The surface in question belongs to a nucleotidyltransferase domain-containing protein from Saprospirales. The binder, a nanobody, was modelled covering a largely hydrophobic helix face, the loop leading into it, and a nearby strand with acidic residues around it.

The target sequence: MEKSIHNDPLIKKLGEYFDNQPIVKVYLFGSFAKHKQREDSDIDLYVEFDPNVPIGLEYVKIYLDLKELTGREVDLVTEKSISKYIKSRVEKEKILIYERKAA

The starting nanobody: EVQLVESGGGLVQPGGSLRLSCAASGFTSSPPIMAWFRQAPGKEREFVAESWRGDSPSYGASVVGRFTMSRDDSKNTVYLQMNSLRAEDTAVYYCAAIELRGGRVAGYYWGQGTLVTVSS

The two are predicted to dock like this:
């Protein structure tokens, strides 16, 4: 099940993008994580940023880049921005799609 | 209409201090991310400080230990206390705000800037 998502050309393209960003881990959740996505489904991402890098402008840049790369609306959520009302659901649903290799 | 208005810039000697303010208006609620940036002549805009709602501020390496950011969400105002100023701190300082709705950027705003000159 999860192996098929990792082979998705979009997920591989996103991984290449994340390698150049101050991002440590990315998880997919929502309809994509449950294999219920439609052509117009939003992509829901939970992102862990490098804790040693201030993210300010980079947050906006990454958000806009992901919309362009995916051609979809993107929900880009972090520990600091996640709503308490969805947090437990995200923890249950999330699927790791990117992790930075150790130096 | 969203407005960010910086104030408090001026001329100061090396080793001196200044306090900048940024008054935000036109938001329905406090933006989750408020930040300070600066731009020196001929250089790209540099990150100075950011504050996520509910968290301690983060600072750029060049200012950590000398600058302190604070937020007053009841007044929609952020402050930047700049101590131990150096010539390389000379720049136009900009306030920025990022509005989020869920995981989406709902808005991204800059102030007009306030000039800080550090010179003997």
């Amino acid at each position: 099940m999860e192996k098929s998502i990792h082979n998705d050309p979009l997920i591989k393209k996103l991984g290449e993008y994340f390698d150049n960003q101050p991002i440590v881990k990315v998880y997919l959740f929502g309809s994509f994580a449950k294999h219920k996505q439609r052509e117009d489904s939003d992509i829901d991402l939970y992102v862990e940023f490098d804790p040693n890098v201030p993210i300010g402008l980079e947050y906006v840049k990454i958000y806009l880049d992901l919309k362009e790369l995916t051609g979809r609306e993107v929900d880009l959520v972090t520990e600091k921005s996640i709503s308490k009302y969805i947090k437990s659901r995200v923890e249950k649903e999330k699927i790791l799609i990117y992790e930075r290799k150790a130096a | 209409e969203v407005q960010l208005v910086e104030s408090g810039g001026g001329l100061v000697q090396p080793g001196g201090s200044l306090r900048l303010s940024c008054a935000a208006s036109g938001f329905t609620s406090s933006p989750p991310i408020m930040a300070w940036f600066r731009q020196a002549p001929g250089k790209e805009r540099e990150f100075v400080a950011e504050s996520w709602r509910g968290d301690s501020p983060s600072y750029g390496a060049s200012v950590v230990g000398r600058f302190t950011m604070s937020r007053d969400d009841s007044k929609n105002t952020v402050y930047l206390q700049m101590n131990s100023l150096r010539a390389e701190d000379t720049a136009v300082y900009y306030c920025a705000a990022i509005e989020l709705r869920g995981g989406r950027v709902a808005g991204y705003y800059w102030g007009q800037g306030t000039l800080v000159t550090v010179s003997s």

We'll number residues sequentially along each chain, without an antibody scheme. All structures were computed, and every change in binding reflects a model's assessment of the variant's interface, with nothing measured. Each round made one mutation in the best design so far, which we'll call the reference.

## Round 1: G103R

We began in CDR3, where Gly103 made a backbone-to-backbone hydrogen bond with the target's Leu76. G103R was logged as a large loss of predicted affinity. The model could not place this variant reliably, but arginine may have been too bulky so close to the target's strand.

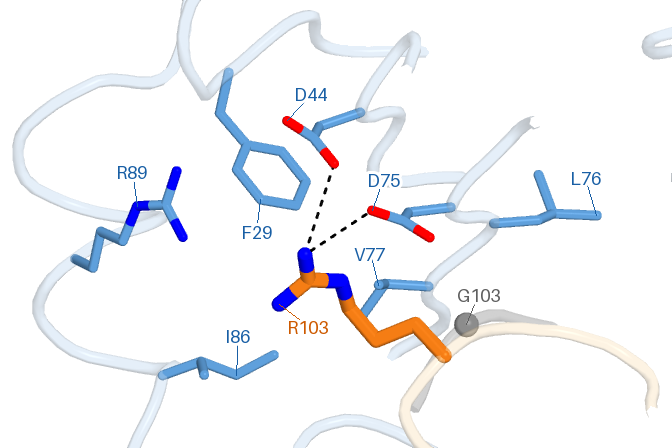
G103R, with the old residue in gray, the new one in orange, and target residues including Asp75, Leu76 and Val77 in blue. Dashes in these pictures mark polar contacts in a single prediction; the text follows the consensus of the predictions, so the two can differ.

## Round 2: I98G

Ile98, also in CDR3, rested against Val60 on the target's helix. The I98G variant was expected to lose affinity. Its position on the target was uncertain; glycine presumably gave up hydrophobic contact and loosened the loop.

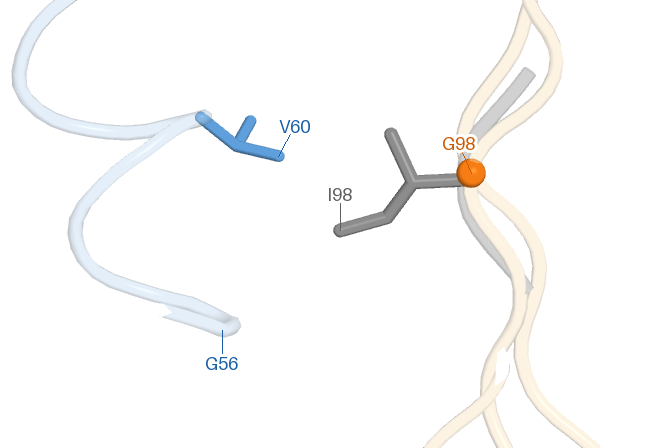
I98G laid onto the reference pose, beside target Gly56 and Val60.

## Round 3: V105M

The binder's Val105 nestled among Tyr59, Val60 and Tyr63 of that same helix. With V105M introduced, predicted affinity fell sharply. No trustworthy arrangement emerged. Methionine is hydrophobic too, so its longer shape was the likelier problem.

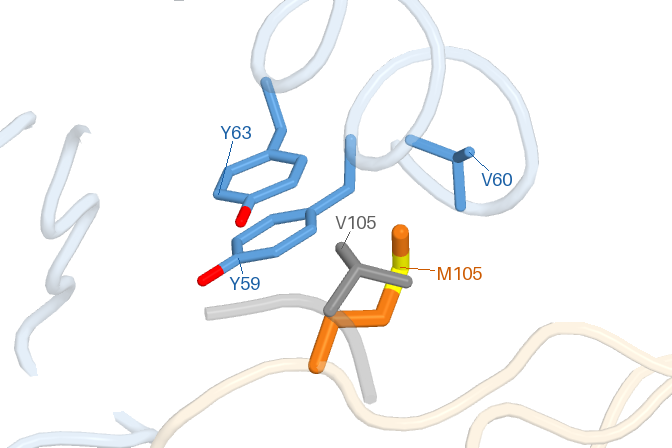
V105M overlaid on the reference pose, with target Tyr59, Val60 and Tyr63.

## Round 4: W52F

Over in CDR2, Trp52 lay against the target's Tyr59 and Lys80. The computation flagged W52F as a step down in affinity. The docking was doubtful, but the smaller ring perhaps could not span both side chains.

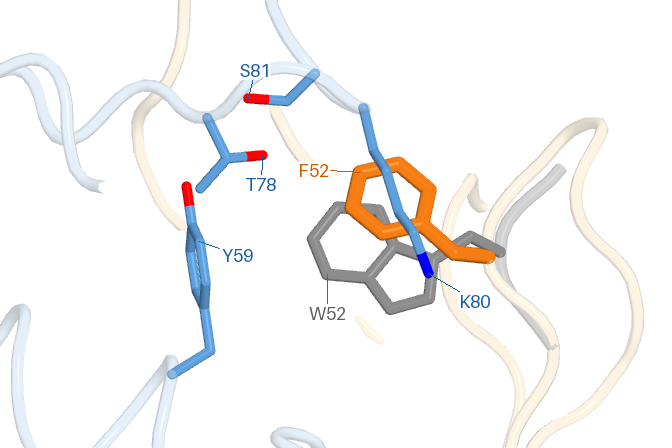
W52F superimposed on the reference pose, near target Tyr59, Thr78 and Lys80.

## Round 5: G103N

We returned to Gly103 and its backbone bond with the target's Leu76. On this prediction, G103N would leave binding about the same. Asparagine kept that bond, touched the target's Asp75 and Val77, and hydrogen-bonded to its Ser81. Meanwhile, the binder's Asp55 lost its salt bridge to the target's Lys80, possibly cancelling the gain. The reference kept its glycine.

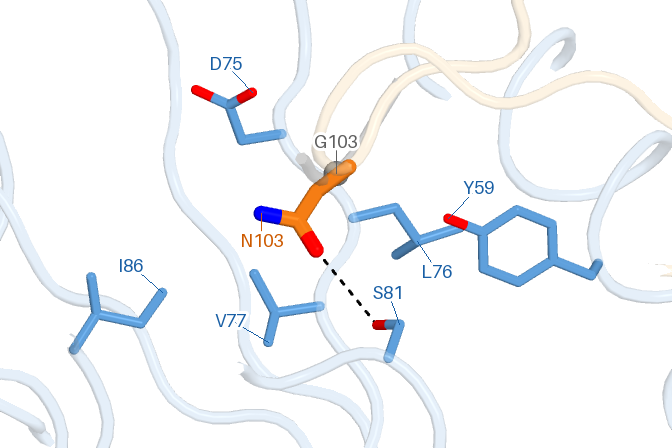
G103N among target Asp75, Leu76, Val77 and Ser81.

## Round 6: I98Q

Next, I98Q put a polar amide where the binder's isoleucine had met the target's Val60. Predicted affinity came out far worse, and the model settled on no convincing complex. Together with the glycine result, this suggested that the site needed a side chain, and a nonpolar one.

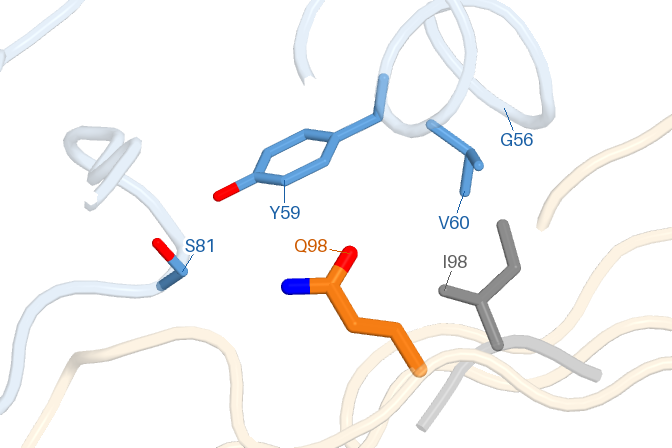
I98Q with target Gly56, Tyr59 and Val60.

## Round 7: R104Y

Arg104 in CDR3 formed salt bridges with the target's Asp42, Glu73 and Asp75, and leaned on its Tyr63 and Glu73. The R104Y variant was predicted to lose much of its affinity. Its contacts could not be read reliably, but a neutral ring has no charge to offer an acidic cluster.

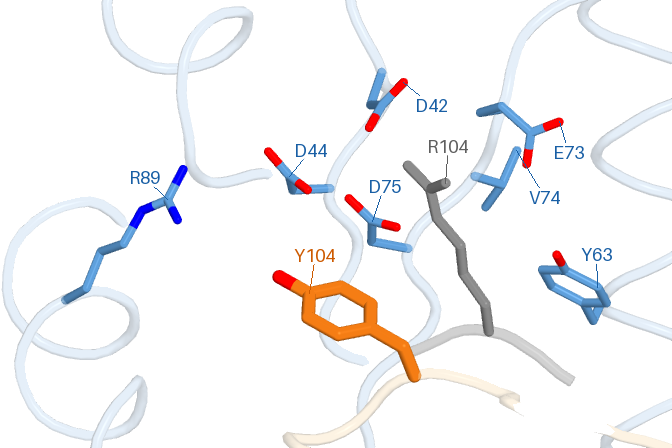
R104Y near target Asp42, Tyr63, Glu73 and Asp75.

## Round 8: V105I

V105I added a single carbon to the binder's valine, which sat against the target's Tyr59, Val60 and Tyr63. With that change, computed affinity fell. The binding geometry was unresolved, though the drop hinted at little spare room.

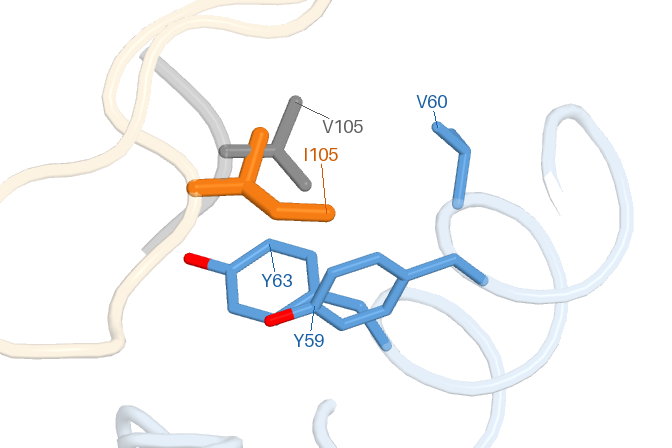
V105I beside target Tyr59, Val60 and Tyr63.

## Round 9: R104A

R104A cut the binder's arginine back to a methyl group, removing the side chain that reached the target's acidic cluster and Tyr63. Predicted affinity was marked far down, with no dependable placement. Large and small neutral replacements had now both fared badly, pointing to the positive charge as what mattered.

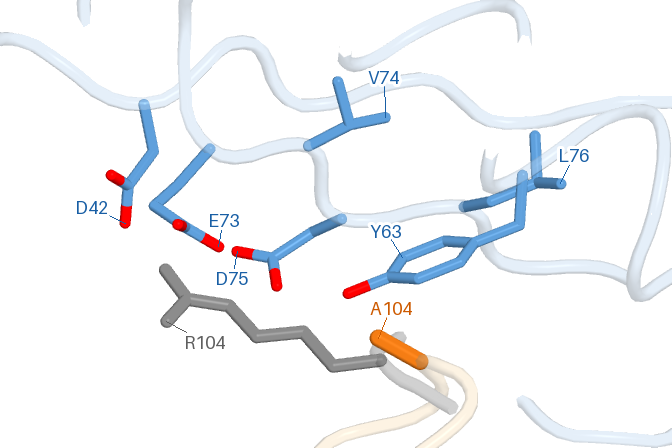
R104A laid onto the reference pose, with target Asp42, Glu73 and Asp75.

## Round 10: E50F

Glu50 in CDR2 hydrogen-bonded to the target's backbone at Ile55 and Gly56, where the helix begins. By the model's account, E50F would make binding much weaker. The resulting complex was too uncertain to interpret, but phenylalanine cannot accept those hydrogen bonds.

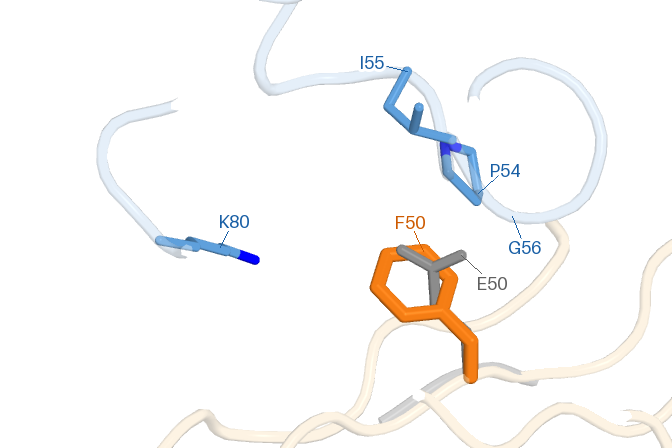
E50F overlaid on the reference pose, near target Pro54, Ile55 and Gly56.

## Round 11: V105Y

Back at the binder's Val105, V105Y offered an aromatic ring to the target's Tyr59, Val60 and Tyr63. We recorded a steep decline in predicted affinity and no credible docking. The ring was probably too large for the space valine had filled.

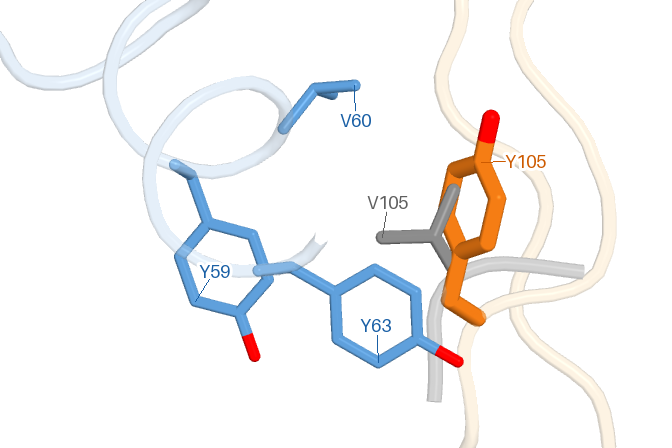
V105Y superimposed on the reference pose, with target Tyr59, Val60 and Tyr63.

## Round 12: E50S

E50S replaced the binder's glutamate, bonded to the target's backbone at Ile55 and Gly56, with a small polar residue. This variant was expected to bind far more weakly, and its orientation stayed in doubt. Serine can hydrogen-bond, but it likely lacked the reach, as well as the negative charge that suits the start of a helix.

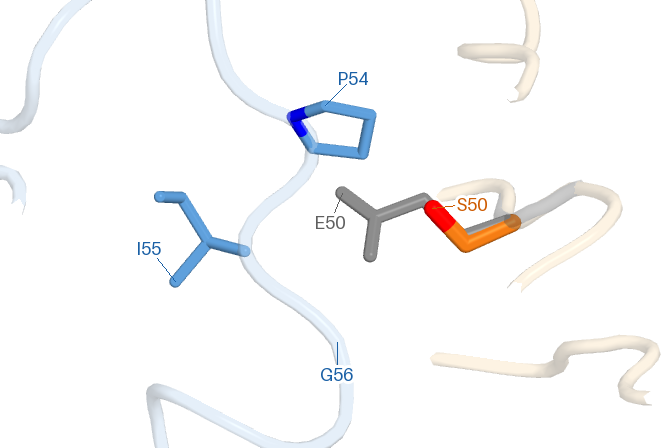
E50S laid onto the reference pose, beside target Pro54, Ile55 and Gly56.

## Round 13: V105T

V105T preserved the shape of the binder's valine against the target's Tyr59, Val60 and Tyr63, exchanging a methyl for a hydroxyl. With threonine in place, modelled affinity dropped heavily. We had no firm structure to inspect, but the site seemed to demand hydrophobicity as well as fit.

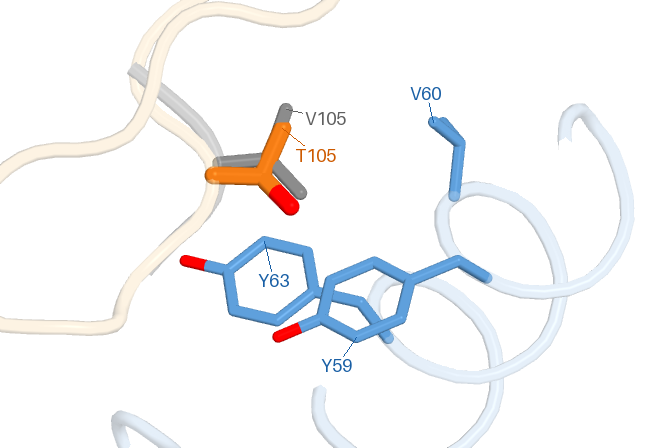
V105T overlaid on the reference pose, among target Tyr59, Val60 and Tyr63.

## Round 14: S58M

Ser58 in CDR2 had no consistent contact with the target. For S58M, the computed affinity pointed up. Methionine lay along the target's Asn52, Val53 and Pro54, and the binder's Ile98 gained contact with the target's Gly56. The longer, nonpolar side chain apparently reached loop surface that serine had left uncovered. This variant became the reference.

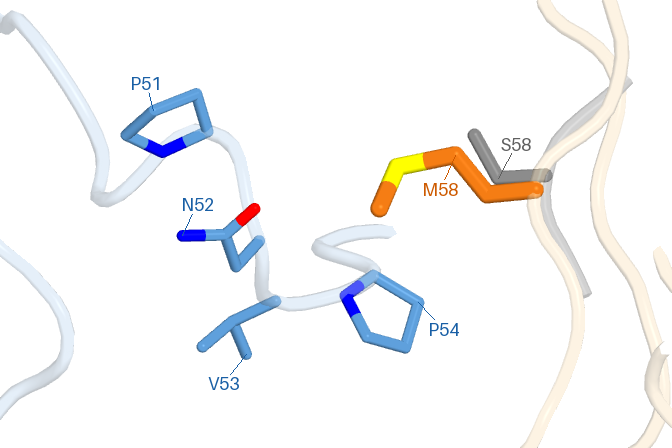
S58M alongside target Pro51, Asn52, Val53 and Pro54.

## Round 15: V105I

V105I was tried again with Met58 present, the binder's valine still facing the target's Tyr59, Val60 and Tyr63. On this prediction, binding would be much weaker. Isoleucine touched the same residues, but its neighbor Arg104 lost the salt bridge to the target's Glu73. The extra bulk may have nudged CDR3 out of position, and valine stayed.

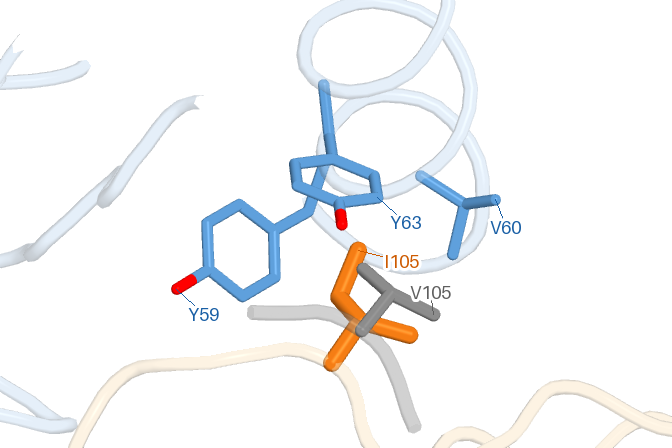
V105I in the Met58 design, with target Tyr59, Val60 and Tyr63.

## Round 16: P32N

Pro32 in CDR1 made no lasting contact with the target. P32N went down as an improvement in predicted affinity. Asparagine made no lasting contact either, so the contacts did not explain the gain; removing proline may have let the loop settle differently. Asn32 joined Met58 in the reference.

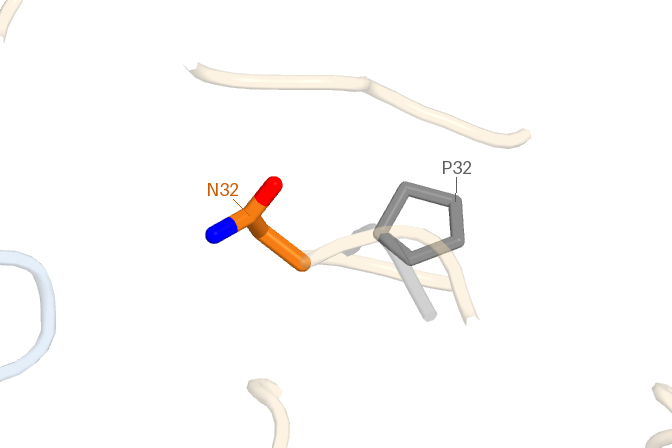
P32N, with no target residue close enough to be drawn.

## Round 17: M58S

M58S restored the binder's original serine, where methionine had covered the target's Asn52, Val53 and Pro54. The variant was predicted to lose affinity. Serine only grazed the target's Pro54, supporting the idea that methionine's packing still helped with Asn32 present. Met58 remained.

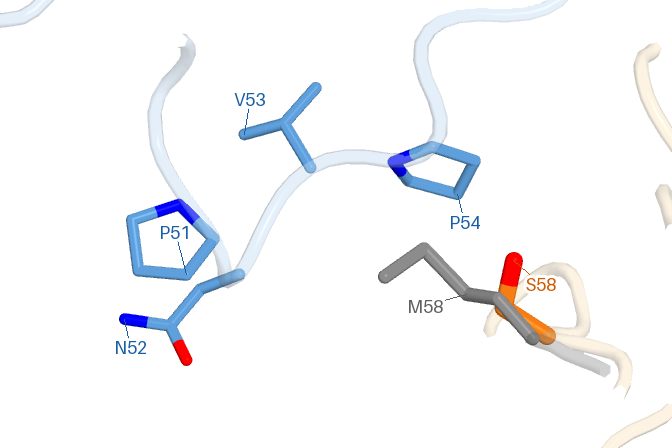
M58S beside target Pro51, Asn52, Val53 and Pro54.

## Round 18: I98G

The binder's Ile98 now touched the target's Gly56, Leu57 and Val60. With I98G introduced into this reference, predicted affinity fell a long way. Glycine held no stable contact, presumably leaving a gap over the helix, and isoleucine was retained.

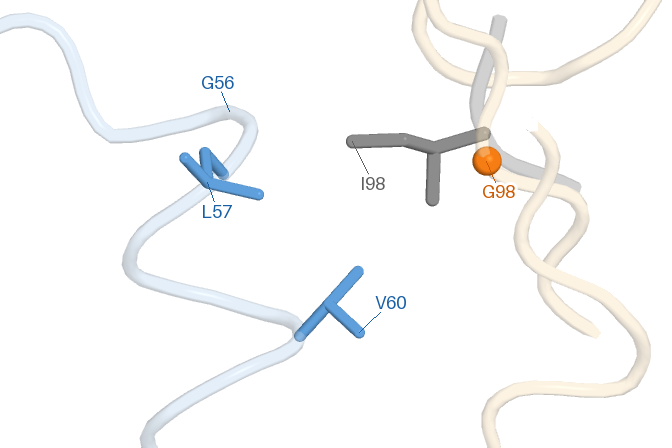
I98G facing target Gly56, Leu57 and Val60.

## Round 19: Y108V

Tyr108 in CDR3 lay against the target's Val60. The model flagged Y108V as a rise in affinity. Valine kept that contact, so no new partner accounted for the gain. A compact hydrophobic side chain may simply have sat more comfortably on the helix. The mutation was carried forward.

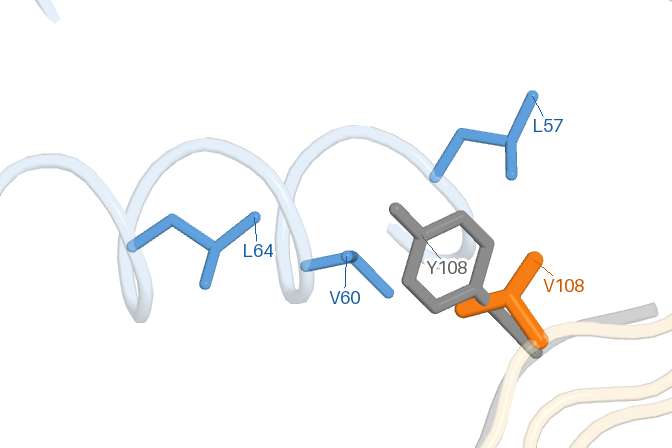
Y108V with target Leu57, Val60 and Leu64.

## The design and its target

The best design combined S58M, P32N and Y108V. It was predicted to bind far better than the starting nanobody, with a confidently modelled interface.

Its sequence: EVQLVESGGGLVQPGGSLRLSCAASGFTSSPNIMAWFRQAPGKEREFVAESWRGDSPMYGASVVGRFTMSRDDSKNTVYLQMNSLRAEDTAVYYCAAIELRGGRVAGVYWGQGTLVTVSS

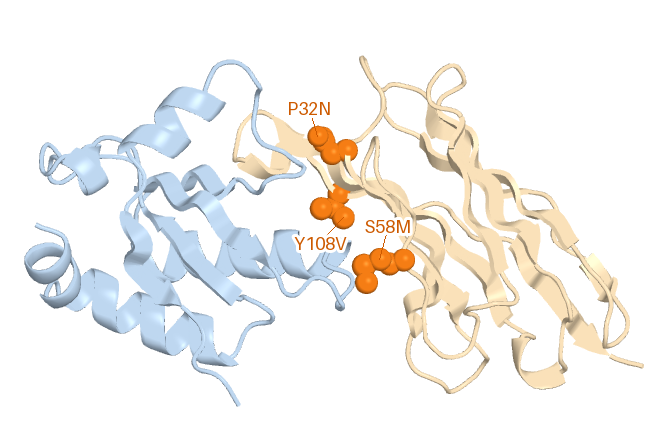
The whole final complex, with the target in pale blue, the binder in pale orange, and side chains that differ from the start as orange spheres.

So what did this target want? On its helix, the predictions favored closely fitted hydrophobic side chains from the binder: isoleucine at 98, valine over tyrosine at 108, and valine at 105, where everything larger or more polar fared worse. The framework residues Phe37 and Trp110 covered the target's Leu57, and Phe47 its Pro54, though these were never varied.

Around that core, the predictions favored the binder's Arg104 facing the acidic cluster, Glu50 reaching the backbone at the start of the helix, and the broad ring of Trp52 across the target's Tyr59 and Lys80. The binder's position 103 paired with the target's strand through its backbone, and tolerated asparagine but not arginine. Its position 58 did better with a long nonpolar side chain along the target's loop, and position 32 with asparagine than proline, for reasons the contacts left open.

The things to avoid, on these predictions, were removing the charge at binder positions 50 or 104, shrinking the ring at 52, stripping the side chain at 98, crowding 105, and putting polar groups at 98 or 105 against the hydrophobic helix face.